Supplementary note: single substitutions in a nanobody modelled against [Ribosomal protein bS18]-alanine N-acetyltransferase

The surface that the binder covers on its target, [Ribosomal protein bS18]-alanine N-acetyltransferase from a Gammaproteobacteria bacterium, combines two characters. One part is a loop rich in aromatic residues and proline, beside a helix; the other is a strand and loop region carrying several basic side chains. The enzyme acetylates the N-terminal alanine of a ribosomal protein. The binder is a nanobody of 118 residues. All structures here are modelled, and every verdict on binding comes from a computed prediction of the interface, not from a measurement; whether any of these designs binds in reality is unknown.

Target sequence: MAADPSLGAIRFRAMGGLDLDTVVKIETESYEFPWLRRTFEDCLTASYECWIGELLGREERDEIIGHGILNVSADEAHLLNICVKKQSQGRGFGRDIVGYLIDRAKAKRAQTMFLEVRPSNAIARELYDSVGFRQIGIRKGYYPALEGREDGLVLALSLDGE

Starting nanobody sequence: QVKLEESGGGLVQAGGSLRLSCAASGSTFVPWKMGWFRQAPGKEREFVADIDWNTEYTYYADSVKGRFTIYRDNYKNTVYLQMNSLKPEDTAVYYCNARVFQSMPDYWGQGTQVTVSS

This is the structural model for those sequences.
């Protein structure tokens, strides 16, 4: 059962090097402290789960609306980066990307997914809470900030099939 | 596993400069942060500087701001600490630190001695 593409359904595909101009633009426009292009290149070289979210276009022009980076090592999955194009935020696409990455983690037999999030990022925290992530710790001074550092909240989600 | 190897320490007169290097090896995983701590005899280990690997944003302890500069190599997992205008109180063993994702422990180097003579 497939969603009707004309209804703005998001499609996921593997990120490639040809996507990086767009990925970096989206990242840079969306974050005060964006990842560098080289960081995305390193993730591709290291064979991380690097995914593009696209909206299917009317004119055969798919629109990249976001990206997600996941690493699975042993029985742990780590959501390393997630971004939705600024103009497309507030439409549930962040949840769609997280859901897809969870599916990928389960396909790779991960038992737990971890992520870090800024305490100040209320929108992301709300999303992760609604998906079932629980805070398990704090990493002091994890994130850069204009004045000093901001802590990172460490969240975990059990993937054990319930 | 990640291994950290420091180099560049030594003896220098006050007002002088040194550049420390820390090379990470043994993994293709990109570190989230690399940086430097130092420990003088009889004191606790203290933070000096770090760089966020994904964004290259830097942060410094107040005692070294304006004198020390941290930066990374563009092509290898190596971080540098340029230490200028050195003072005798900068004398310490300097330890490289790499932090990866929360579920992994920090990695530490073996340390390199910096001695600043008056």
């Amino acid at each position: 059962m497939a969603a009707d593409p004309s209804l703005g359904a998001i499609r996921f595909r593997a990120m490639g090097g040809l996507d990086l101009d767009t990925v970096v633009k989206i990242e840079t426009e969306s974050y005060e402290f964006p990842w560098l292009r080289r960081t995305f290149e390193d993730c591709l070289t290291a064979s991380y789960e690097c995914w593009i979210g696209e909206l299917l276009g009317r004119e055969e022009r798919d629109e990249i609306i976001g990206h997600g980076i996941l690493n699975v090592s042993a029985d742990e999955a780590h959501l390393l980066n997630i971004c939705v194009k600024k103009q497309s935020q507030g439409r549930g696409f962040g949840r769609d990307i997280v859901g897809y990455l969870i599916d990928r983690a389960k396909a790779k037999r991960a038992q737990t997914m971890f992520l870090e999030v800024r305490p100040s990022n209320a929108i992301a925290r709300e999303l992760y809470d609604s998906v079932g992530f629980r805070q398990i710790g704090i990493r002091k001074g994890y994130y850069p900030a204009l004045e000093g550092r901001e802590d990172g909240l460490v969240l975990a989600l059990s993937l054990d099939g319930e | 596993q990640v291994k950290l190897e420091e180099s560049g320490g030594g003896l220098v007169q006050a007002g002088g400069s040194l550049r420390l290097s820390c090379a990470a090896s043994g993994s293709t995983f990109v570190p989230w942060k690399m940086g430097w701590f130092r420990q003088a005899p009889g004191k606790e280990r203290e933070f000096v500087a770090d760089i966020d690997w994904n964004t290259e944003y830097t942060y410094y302890a107040d005692s070294v701001k304006g004198r020390f500069t941290i930066y990374r190599d563009n092509y290898k997992n190596t971080v540098y600490l340029q230490m200028n205008s050195l003072k005798p109180e900068d004398t310490a063993v300097y330890y490289c630190n790499a932090r990866v994702f929360q579920s992994m422990p920090d990695y530490w180097g073996q340390g390199t001695q910096v001695t600043v003579s008056s």

Numbering runs sequentially along each chain. In the starting model, CDR2 of the binder covers the target loop F33 to L36: T55 lies against F33, P34 and W35, Y57 against F33 and P144, and E56 forms a salt bridge with target R38. Binder D50 pairs with target R149, and Y59 covers G148 and R149. From CDR1, W32 touches target W35 and L80, and K33 reaches Y142. In CDR3, F101 sits on H78, L80 and E116, D106 pairs with target R139, and R99 lies near that same arginine. This design is the first parent.

The first variant carries D50W, in CDR2. It comes out behind in the prediction, and the parent is kept. In the parent, D50 forms a salt bridge with target R149. The variant has no reliably placed interface, so the contacts of W50 cannot be read. A likely reason is that tryptophan, though large, has no negative charge to offer the arginine.

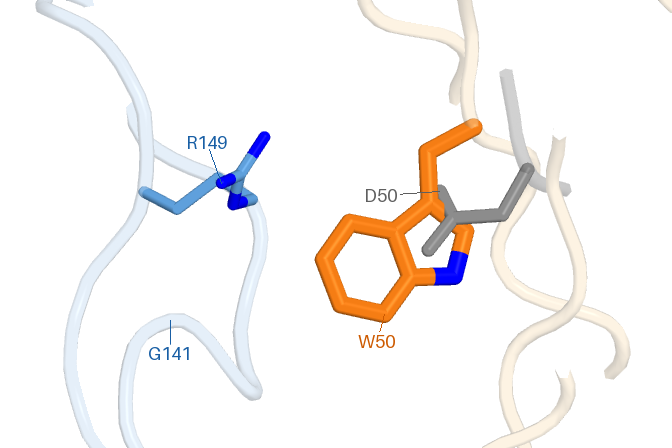
Close-up of D50W, with the old side chain in gray, the new one in orange and target residues G141 and R149 in blue. Here and below, any dashes link polar atoms that lie close in one sampled model; the text counts only contacts that most of the models share.

The next variant carries F29W, in CDR1. The prediction stays level, and the parent is unchanged. F29 rests against target Y48, whereas W29 makes only marginal contact with D42. One aromatic side chain replaces another at the edge of the interface, which may be why so little changes.

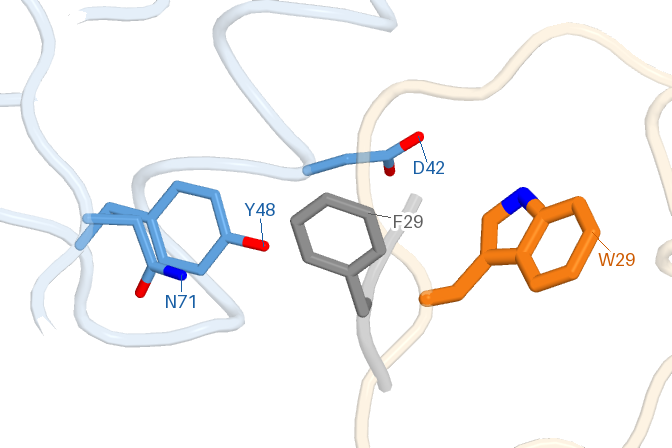
Close-up of F29W with target residues D42, Y48 and N71.

D50R returns to the CDR2 aspartate. The modelled interface deteriorates, and the parent stands. The salt bridge with target R149 cannot form with an arginine in its place, and the model gives no dependable position for R50. Like charges facing each other probably contribute to the predicted loss.

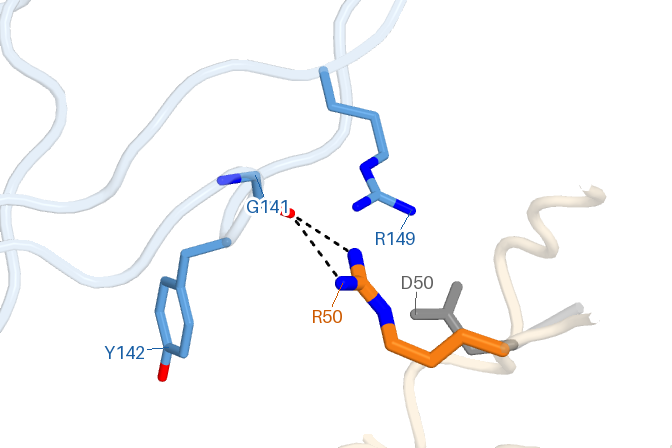
Close-up of D50R with target residues G141, Y142 and R149.

Y57W changes a CDR2 tyrosine that lies against target F33 and P144. The prediction shows no real difference, so the parent is retained. W57 keeps both contacts, while neighbouring T55 loses its contact with P34. The likely reason for the near-tie is that either aromatic ring suits this nonpolar pair.

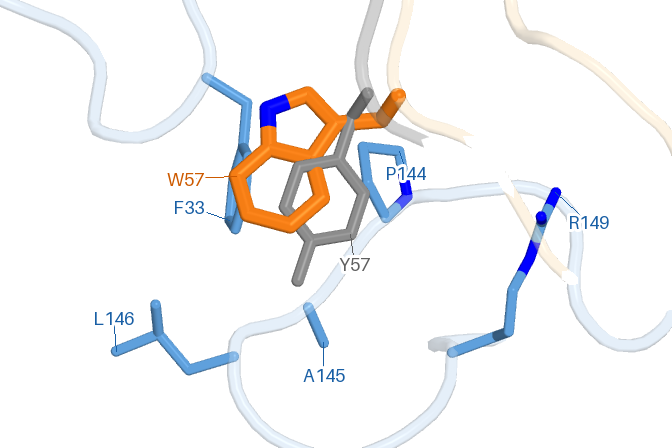
Close-up of Y57W with target residues F33, P144, A145, L146 and R149.

T55H alters the CDR2 threonine that sits among target F33, P34 and W35. It is predicted to destabilize the complex strongly, and the parent is kept. No trustworthy arrangement emerges for H55. Histidine is bulkier than threonine, and a small side chain may be what this close-set group of residues accommodates.

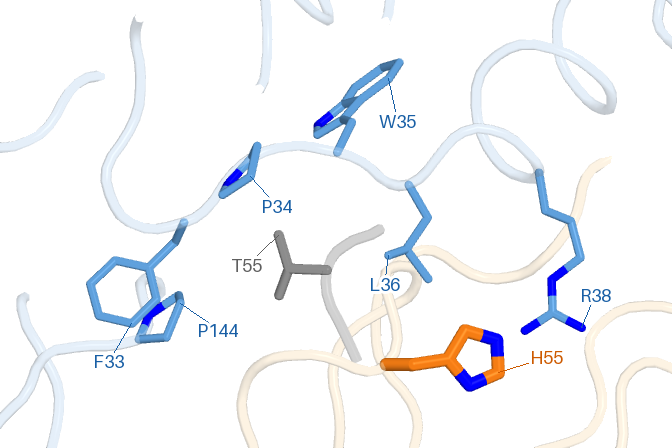
Close-up of T55H, laid onto the pose of the earlier design, with target residues F33, P34, W35, L36, R38 and P144.

Y57K puts a lysine where Y57 meets target F33 and P144. The result is a large predicted loss, and the tyrosine stays. The interface is no longer placed with confidence. Lysine brings a positive charge and no aromatic ring to a nonpolar spot, a plausible reason for the contrast with tryptophan here.

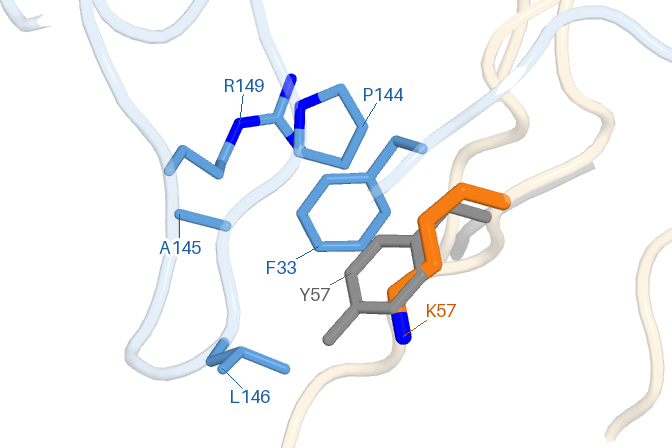
Close-up of Y57K with target residues F33, P144, A145, L146 and R149.

F29L shortens the CDR1 side chain beside target Y48. The modelled interface improves, and this variant becomes the parent. Yet L29 has only slight contact with Y48 and N71, less than phenylalanine had with Y48. The contacts therefore do not explain the predicted gain.

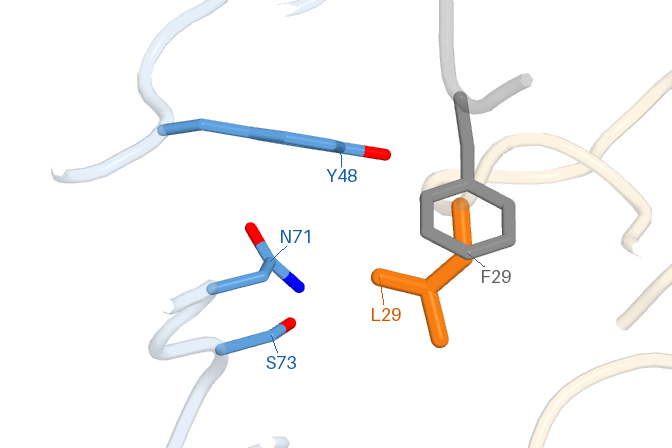
Close-up of F29L with target residues Y48, N71 and S73.

Y59S, in CDR2, is tested on the parent that now carries L29. It comes out behind in the prediction, and Y59 is retained. The tyrosine covers target G148 and R149; S59 keeps only a hydrogen bond to R149. Elsewhere L29 gains contact with Y48 and R99 with Y142, while Q102 leaves V154. The smaller side chain probably gives up too much contact surface.

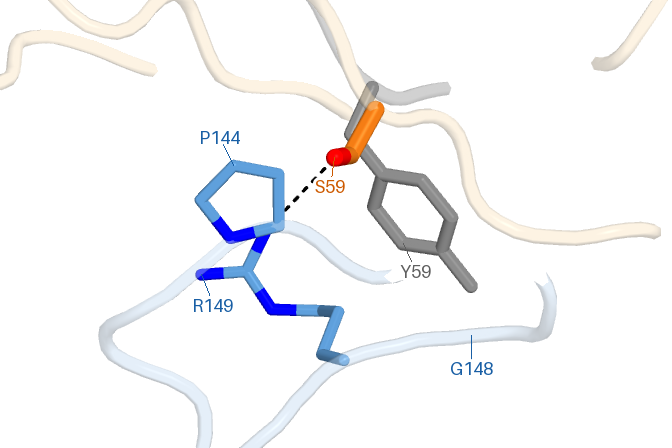
Close-up of Y59S with target residues P144, G148 and R149.

Y59N places asparagine at the same position. The predicted loss is large, and the parent does not change. No well-defined contacts can be assigned to N59. Like serine, asparagine lacks the ring that covers G148 and R149, which fits the direction of both results; why asparagine fares worse is not clear.

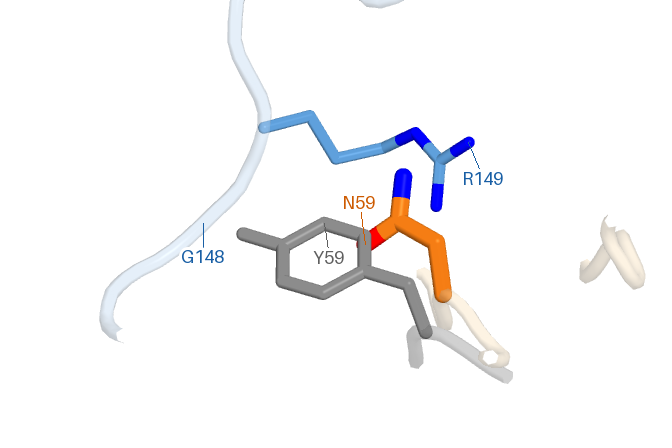
Close-up of Y59N with target residues G148 and R149.

T55D tests an acid at the CDR2 threonine, which in this parent lies against target P34 and W35. The variant falls far behind in the prediction, so T55 remains. D55 has no dependable placement in the model. A negative charge is probably poorly suited to these largely nonpolar neighbours.

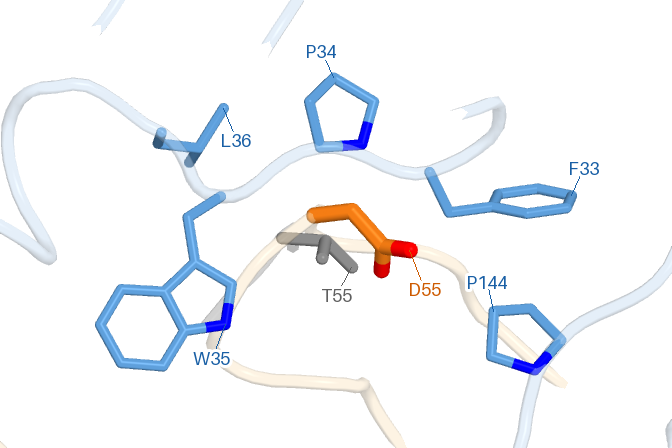
Close-up of T55D with target residues F33, P34, W35, L36 and P144.

L29Y exchanges the CDR1 leucine for tyrosine. The prediction is about even, and the parent keeps L29. The leucine has only slight contact with target Y48 and N71, whereas Y29 lies against S73 and hydrogen-bonds to it. W32 loses its contact with L80, which may offset the new polar contact.

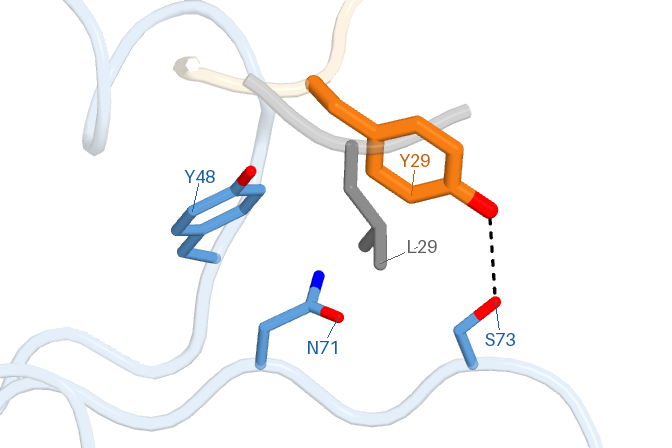
Close-up of L29Y with target residues Y48, N71 and S73.

K33S removes a CDR1 lysine whose side chain hydrogen-bonds to the backbone of target Y142 and sits near the like-charged R149. The outcome is close to neutral, and the lysine is retained. S33 makes no lasting contact with the target. Losing the hydrogen bond while removing a charge clash may roughly cancel out.

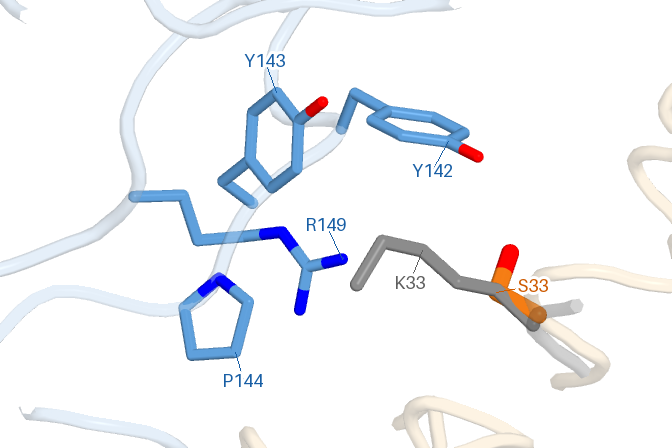
Close-up of K33S with target residues Y142, Y143, P144 and R149.

R99Q changes a CDR3 arginine that hydrogen-bonds through its side chain to the backbone of target K140 but lies near R139. This variant is predicted to stabilize the complex, and it becomes the new parent. Q99 only grazes R139. Nearby, the backbone of V100 now hydrogen-bonds to R139, and F101 regains E116. Removing a positive charge from a basic part of the target is a reasonable explanation for the predicted gain.

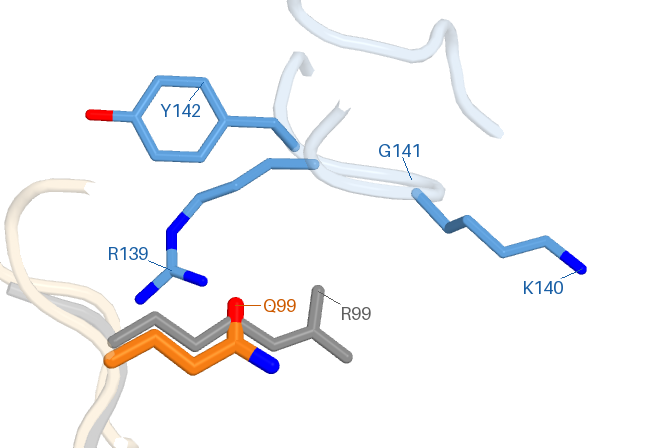
Close-up of R99Q with target residues R139, K140, G141 and Y142.

D52L, in CDR2, is built on the parent carrying L29 and Q99. The modelled interface deteriorates, and D52 stays. The aspartate has only slight contact with target Y142 and P144, while L52 lies against P144 and R149. However, K33 loses its contacts with Y142, and N54 loses T39. Giving up a negative charge near basic target residues may also matter.

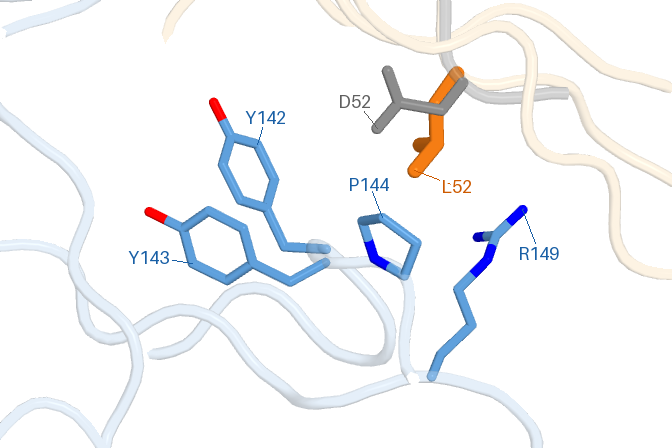
Close-up of D52L with target residues Y142, Y143, P144 and R149.

D52F tries an aromatic side chain there. It too is a predicted loss, and the parent is unchanged. F52 covers target Y142, Y143 and P144, and W32 gains Y142, but K33 is displaced from Y142. More contact does not help here, which again may reflect the missing acid.

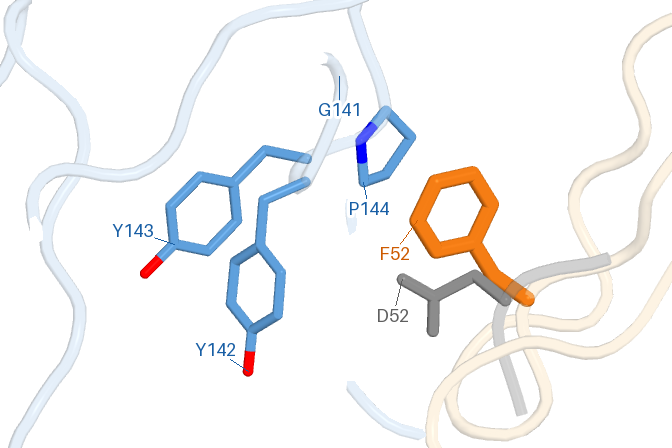
Close-up of D52F with target residues G141, Y142, Y143 and P144.

P105R replaces a CDR3 proline that makes no lasting contact with the target. The variant comes out ahead in the prediction and becomes the parent. R105 does not touch the target steadily either. Instead, W32 moves onto R139 and Y142, and the backbone of Y59 hydrogen-bonds to A145, while K33 loses Y142. Any effect of R105 seems to be indirect, and the contacts do not settle its cause.

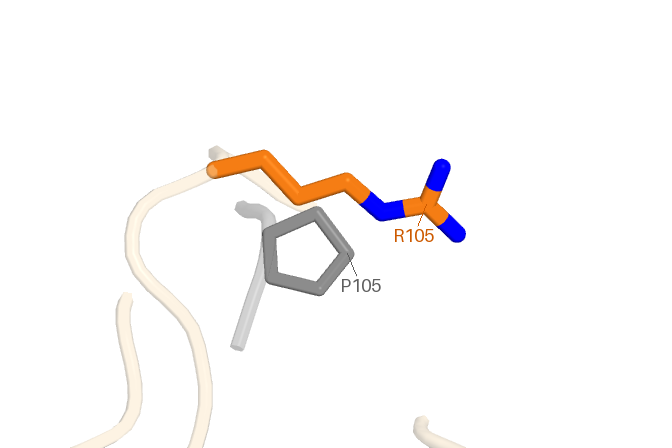
Close-up of P105R, where no target residue is close enough to be drawn.

D52F is now tried on the parent carrying L29, Q99 and R105. It is predicted to destabilize the complex strongly, and D52 is kept. F52 covers target Y142, Y143 and P144, but T55 loses W35, F101 loses E116, and the backbone hydrogen bond from V100 to R139 disappears. The added aromatic surface probably does not repay those losses.

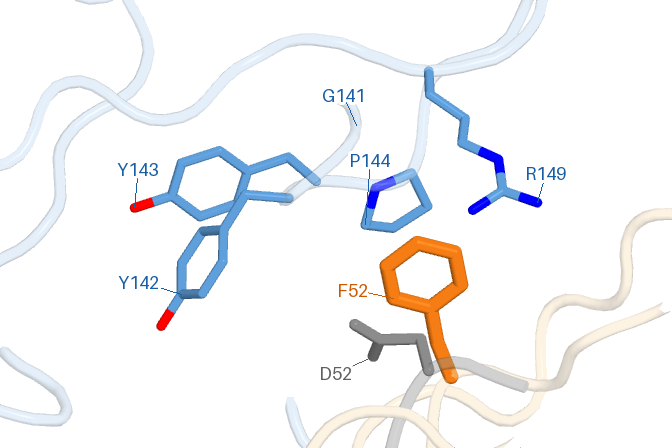
Close-up of D52F on the later parent, with target residues G141, Y142, Y143, P144 and R149.

Q102F concerns a CDR3 glutamine with no lasting target contact in this parent. The variant is a predicted loss, and Q102 remains. F102 lies against target H78, but Y59 loses G148, and the backbone hydrogen bonds from D73 to R38 and from V100 to R139 are lost. One new aromatic contact seems not to compensate.

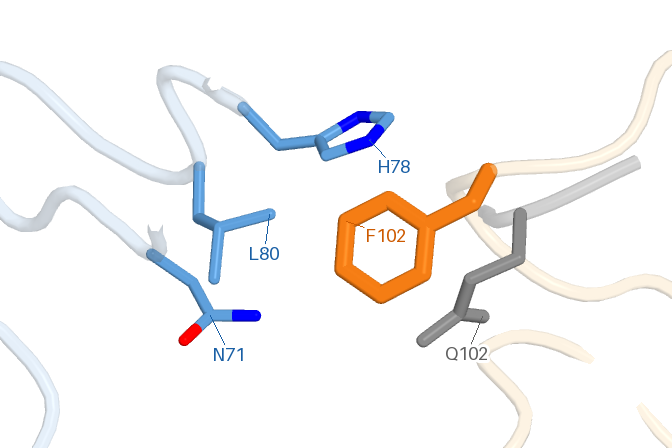
Close-up of Q102F with target residues N71, H78 and L80.

The best design is therefore the parent with F29L, R99Q and P105R together. It is predicted to be far better than the starting nanobody, though confidence in its modelled interface is only moderate.

Final nanobody sequence: QVKLEESGGGLVQAGGSLRLSCAASGSTLVPWKMGWFRQAPGKEREFVADIDWNTEYTYYADSVKGRFTIYRDNYKNTVYLQMNSLKPEDTAVYYCNAQVFQSMRDYWGQGTQVTVSS

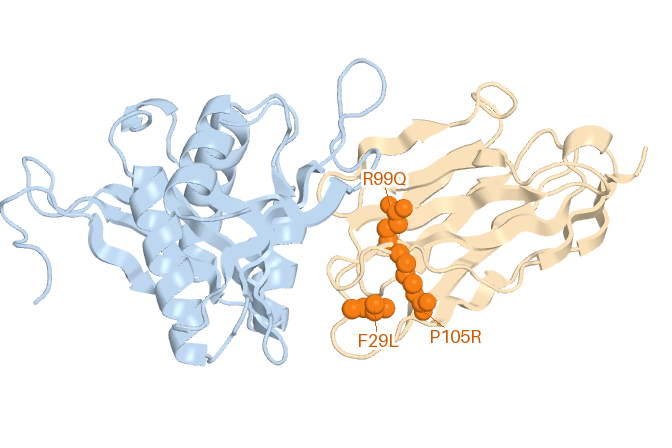
The whole final complex, with the target in pale blue, the binder in pale orange and the side chains that differ from the start as orange spheres.

What the predictions favor for this target is a binder that matches each part of the surface separately. Against the loop around F33 to W35, position 55 favors the small threonine over histidine or aspartate, and position 57 favors an aromatic ring, tyrosine or tryptophan, over lysine. At G148 and R149, tyrosine at position 59 is preferred to serine or asparagine.

The basic side of the target favors acids and disfavors added positive charge close by. D50 should stay an acid to pair with R149, since neither tryptophan nor arginine replaces it. D52 is best kept despite its slight contact, because leucine and phenylalanine both do worse. At position 99, neutral glutamine is preferred to arginine beside R139.

Other positions teach more caution. Position 29 tolerates several side chains: leucine is favored over phenylalanine, but tyrosine does about as well as leucine. K33 appears dispensable, at least to serine. R105 helps in the prediction without touching the target, so it is a result to note rather than a rule to extend. Finally, as D52F and Q102F show, adding a large side chain for more contact is best avoided when it costs established contacts elsewhere.